A minibinder against a bacterial nucleotidyltransferase family protein

The binder covered a patch of loops, strands and a little helix on a bacterial nucleotidyltransferase family protein, where a tyrosine and an isoleucine lay among aspartates and other polar residues. The binder was 69 residues long and met this surface with two helices. All structures and binding outcomes here were computed predictions, and none was measured in an experiment.

Target sequence: MTGSETLRWLVAALEQAAVPYMVVGSFASSVYGRPRTTHDLDVVIDPTAASLDAFLGALDMDRFYVDADVARDALRRRTMFNVIDSTTGWKVDLVIRKQRPFSVEEFRRKQSGTILGVPVQLATAEDVVIAKLEWALAGGSARQLDDVRGILAAHGDRLDLAYVTAWAETLGLADIWGRARAAG

Starting binder sequence: MELTEEELKKLIKLTKRAIKALGKLMEAIEEDGADSPRAQGIYLMFVLATASAINYYARLKREKAEQQQ

Each variant was made from, and compared with, the best design so far, called the reference. All swaps were in the binder.

1. Once K10L+R38E was in the sequence, predicted affinity was far lower. Binder Lys10, in helix 1, had formed a salt bridge with target Asp69, and Arg38, in helix 2, had rested against target Thr88. The variant could not be placed reliably on the target, and neither swap could be blamed alone. The starting design remained the reference.

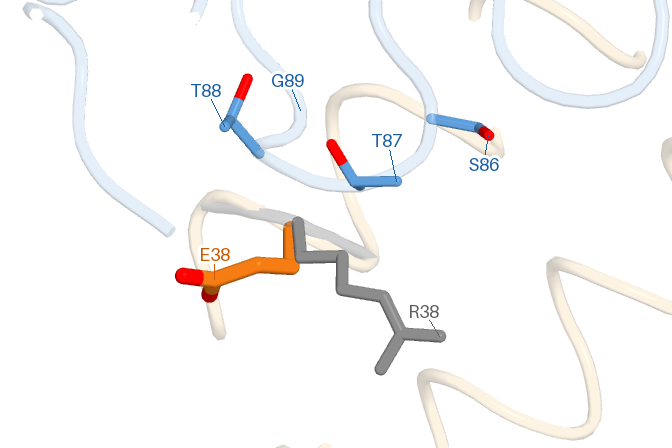
R38E overlaid on the earlier pose, with the old side chain gray, the new one orange, and target Ser86, Thr87, Thr88 and Gly89 blue. In every panel, a dashed line is a polar contact in that particular model; the discussion ignores those that don't recur across predictions.

2. L14K yielded a binder predicted to grip the target more firmly than the reference. In helix 1, Leu14 had made no lasting contact, whereas lysine formed salt bridges with target Asp67 and Asp69. A positive charge beside these acids probably explained the gain, and the swap was carried forward.

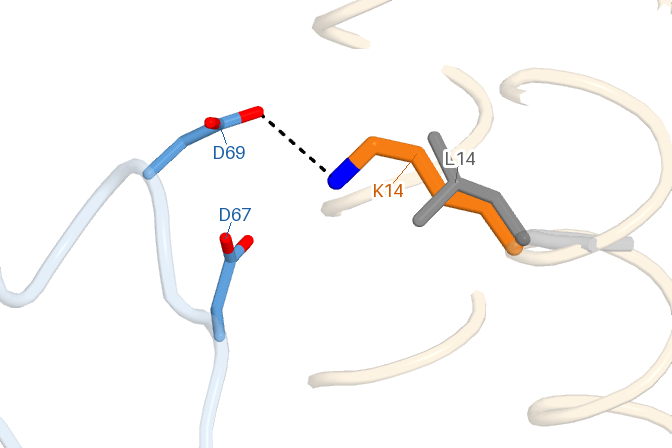
L14K with target Asp67 and Asp69.

3. As I read the prediction, P37T+R38H was a large loss for binding. In the reference, Pro37 and Arg38 of binder helix 2 lay against target His39 and Thr87, respectively. With both replaced, no dependable binding arrangement emerged, and the pair was dropped.

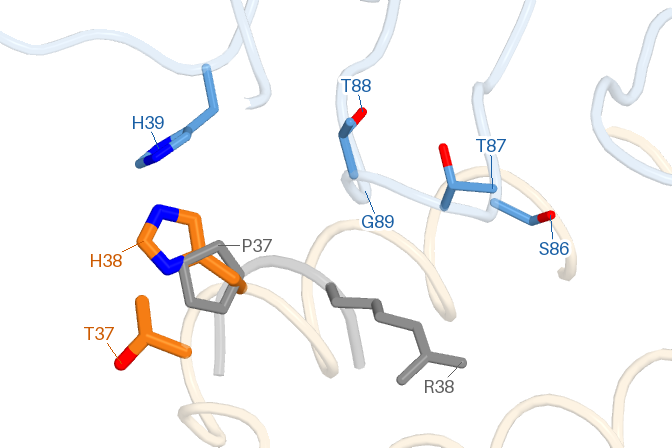
P37T+R38H overlaid on the earlier pose, with target His39 and Ser86 through Gly89.

4. With P37S+R38I in place, computed affinity fell sharply. The same binder residues facing target His39 and Thr87 were replaced, and placement was again uncertain. Proline's rigid ring, arginine's reach, or both may have mattered.

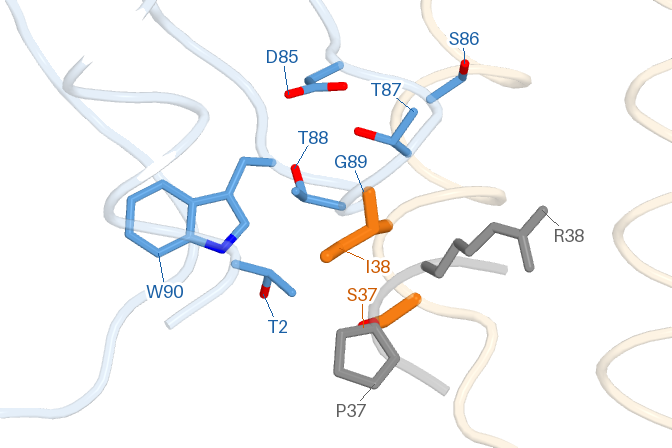
P37S+R38I overlaid on the earlier pose, with target Thr2 and Asp85 through Trp90.

5. K14L+M45F gave a binder expected to hold less firmly. In helix 2, Phe45 kept methionine's contacts with target Tyr65, Ile84 and Ser86 and added Arg63 and Phe64. However, Leu14 gave up the bridges to target Asp67 and Asp69, and binder Lys10, Arg17 and Leu44 also lost interactions. Undoing the helpful lysine plausibly contributed, leaving phenylalanine's own effect unclear.

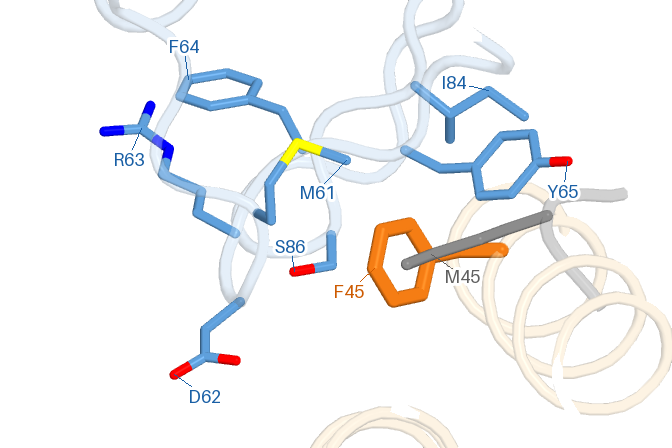
M45F with target Met61 through Tyr65, Ile84 and Ser86.

6. I took L48I to be a loss for predicted binding. In helix 2, Leu48 had touched target Tyr65 and hydrogen-bonded to it through the binder backbone. Isoleucine kept only the packing. It branches closer to the backbone, which may have suited this helical site less well.

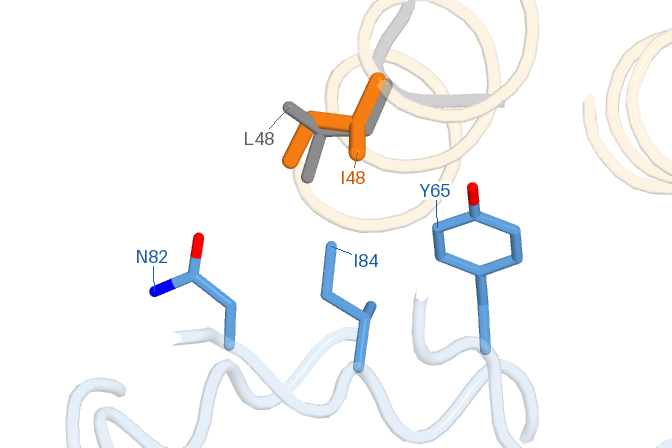
L48I with target Tyr65, Asn82 and Ile84.

7. Once A49R was introduced, modelled affinity was much lower. Ala49 in helix 2 had sat against target Tyr65, and the arginine variant found no convincing position. A long, charged side chain probably could not fit where a methyl group had been.

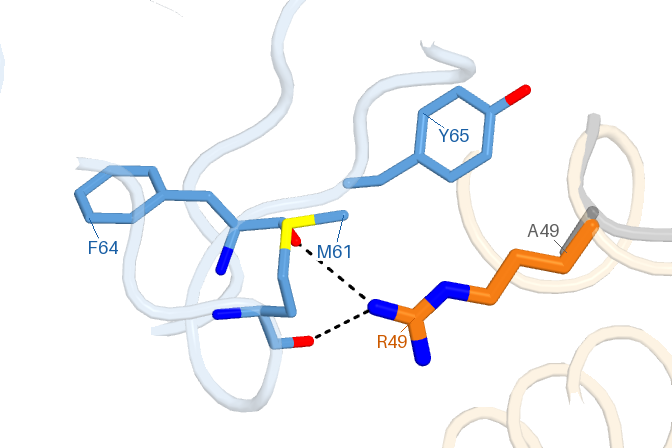
A49R with target Met61, Phe64 and Tyr65.

8. K13F+M45A produced a firmer predicted grip. Lys13 in helix 1 had lacked a steady partner, while phenylalanine lay against target Met61, a suitable nonpolar neighbor. Ala45 still touched target Tyr65 and Ile84, though no longer Ser86. Binder Arg17 gained a hydrogen bond to the backbone of target Phe64, and binder Lys24 gained one to target Ser86. The swaps shared the credit and entered the reference together.

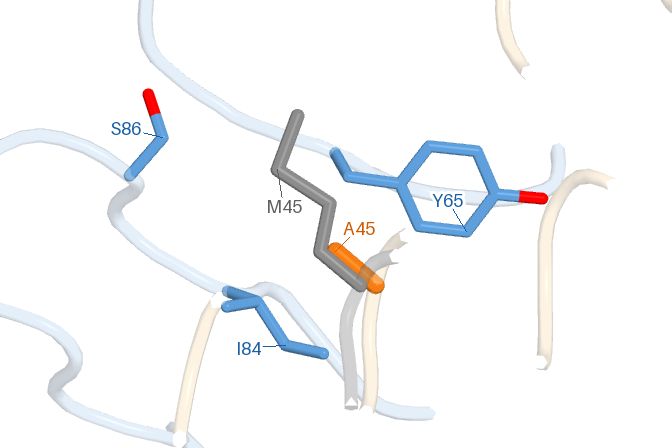
M45A with target Tyr65, Ile84 and Ser86.

9. To my eye, R38Q+S52D was a heavy loss for computed binding. In helix 2, Arg38 had touched target Thr87 and Ser52 had hydrogen-bonded to target Asp67. The new aspartate may have repelled that acid, but the complex was too uncertain to show this or to separate the swaps.

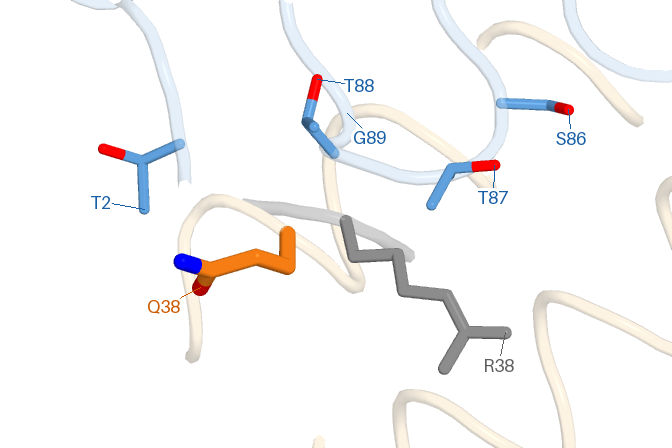
R38Q with target Thr2 and Ser86 through Gly89.

10. With A21L+A53P in the sequence, predicted affinity was higher. Leu21 in helix 1 reached target Tyr65, which alanine had not, while binder position 53 made no steady contact before or after. Binder Arg38 traded packing against target Thr87 for a hydrogen bond to its backbone, and binder Leu48 eased off the tyrosine. New nonpolar cover for that ring was a plausible cause, although an effect of proline on helix 2 could not be excluded. Both swaps were kept.

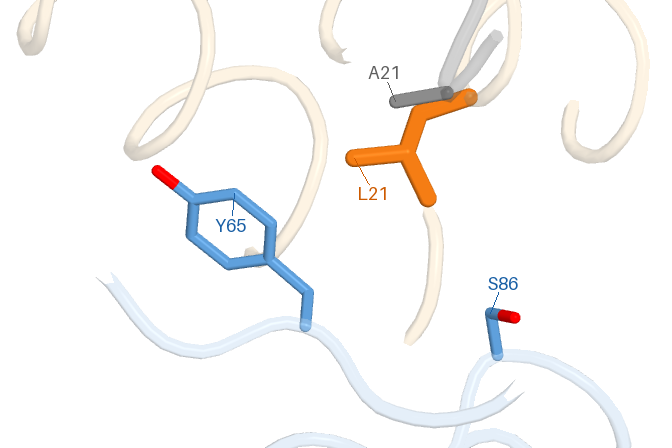
A21L with target Tyr65 and Ser86.

11. L44K+A45Y yielded a binder modelled to grip far less firmly. Leu44 in helix 2 had lain against target Ile84 and Lys91. Its replacement disengaged, and binder Tyr45 took over those partners while leaving target Tyr65. Contacts also shifted at binder Arg17, Lys24 and Pro37, suggesting that the added bulk, charge or both had unsettled the fit.

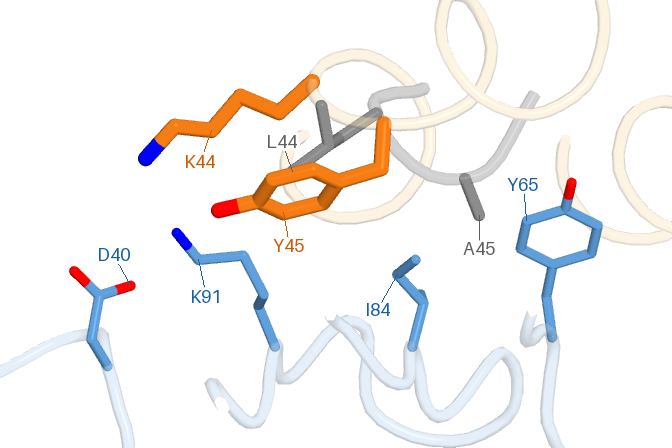
L44K+A45Y with target Asp40, Tyr65, Ile84 and Lys91.

12. As I saw it, L48V was a large loss for predicted binding. Binder Leu48 by now only grazed target Tyr65, Asn82 and Ile84, while valine packed against the tyrosine, so the contacts did not explain the drop. Like isoleucine, valine favors helices less than leucine does, a possible common cause.

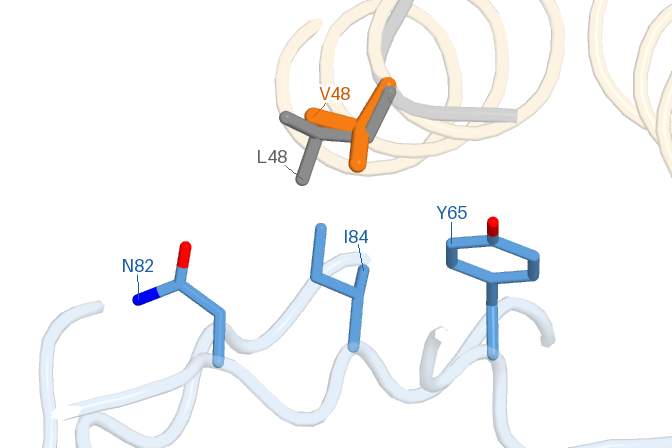
L48V with target Tyr65, Asn82 and Ile84.

13. Once A45S was present, computed affinity dropped steeply. Serine kept alanine's contact with target Tyr65 but lost Ile84, and hydrogen bonds from binder Arg17, Lys24 and Arg38 to target Phe64, Ser86 and Thr87 disappeared. A hydroxyl was probably poorly accommodated in this nonpolar spot.

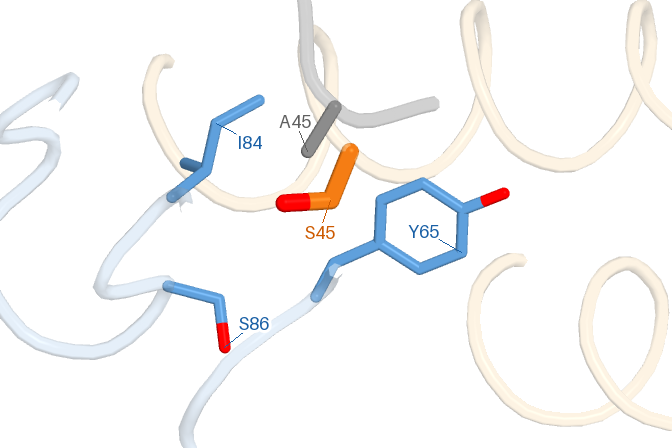
A45S with target Tyr65, Ile84 and Ser86.

14. K10H+A45F left the binder with a much weaker predicted hold. His10 replaced the salt bridge to target Asp69 with a hydrogen bond. Phe45 left target Tyr65 and lay against Asn82, Val83, Ile84 and Lys91, while binder Leu44 lost target Ile84. The ring seemed to crowd its neighbor, though this variant did not isolate it.

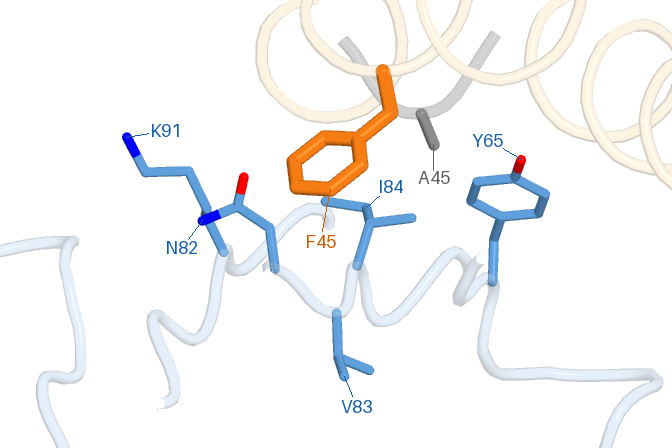
A45F with target Tyr65, Asn82, Val83, Ile84 and Lys91.

15. I read K14E+L44K as a major loss for modelled binding. Glu14 lost the bridges to target Asp67 and Asp69, and Lys44 kept target Ile84 but lost Lys91. Each swap put a charge near target residues of the same sign, so either could have hurt.

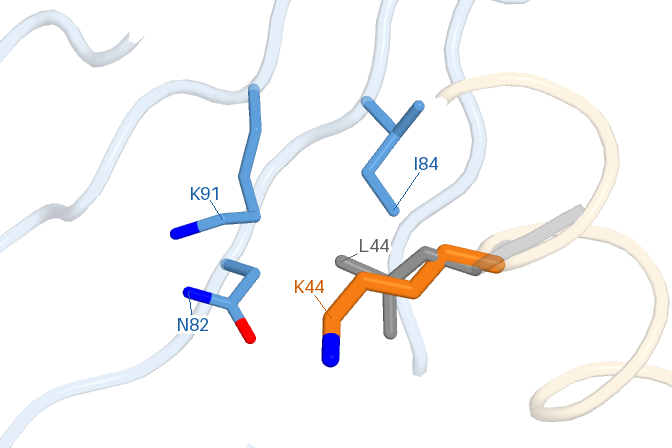
L44K with target Asn82, Ile84 and Lys91.

16. With S52E in place, expected affinity was lower. Serine had hydrogen-bonded to target Asp67. Glutamate instead bonded to target Tyr65 and pressed against both, bringing like charges together. Binder Lys10 and Lys14 lost their salt bridges, which apparently outweighed gains such as a bridge from binder Arg59 to target Asp69.

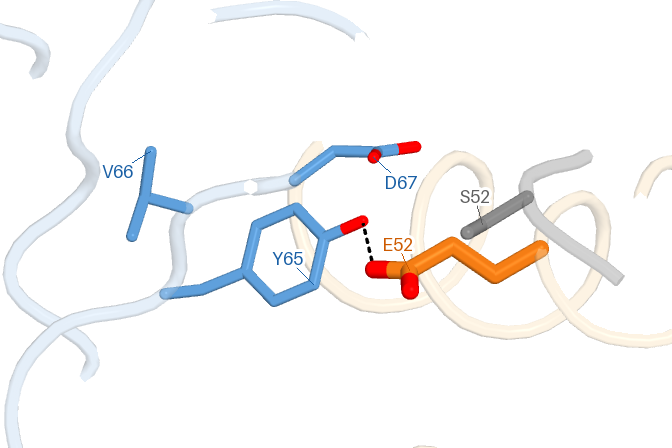
S52E with target Tyr65, Val66 and Asp67.

17. K10H+K20H yielded a binder predicted to grip about as firmly as the reference. In helix 1, His10 hydrogen-bonded to target Asp69 and His20 only brushed target Asp62, where both lysines had formed salt bridges. Those bridges therefore seemed dispensable, which pointed to A45F as the likelier problem in variant 14. The reference stayed unchanged.

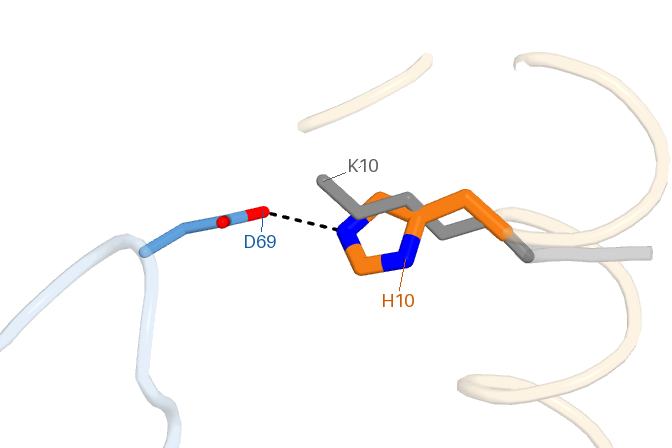
K10H with target Asp69.

The best design was variant 10, which carried K13F+L14K+A21L+M45A+A53P. It was predicted to bind far better than the start, and its interface was modelled with confidence.

Final binder sequence: MELTEEELKKLIFKTKRAIKLLGKLMEAIEEDGADSPRAQGIYLAFVLATASPINYYARLKREKAEQQQ

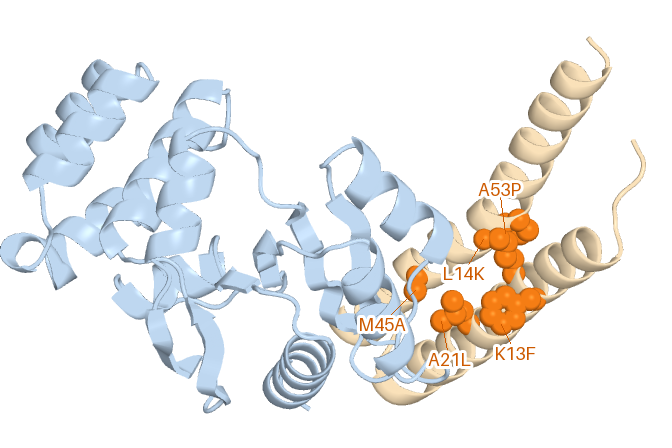
The whole final complex, with the target pale blue, the binder pale orange and side chains that differ from the start as orange spheres.

The predictions favored a nonpolar center over target Tyr65 and Ile84, with alanine at binder positions 45 and 49 and leucine at 21, 44 and 48, flanked by binder Phe13 against target Met61. At target Asp67 and Asp69, they favored a positive Lys14 and a small, neutral Ser52 on the binder. Of the retained swaps, only L14K was tested alone. Binder Arg17 and Lys24, never varied, supplied hydrogen bonds to the target backbone. Binder Pro37 and Arg38 looked worth keeping, although they were only changed in paired swaps, while positions 10 and 20 tolerated histidine. The predictions argued against acids at binder positions 14 and 52, serine or aromatic rings at 45, isoleucine or valine at 48, arginine at 49 and, less certainly, lysine at 44.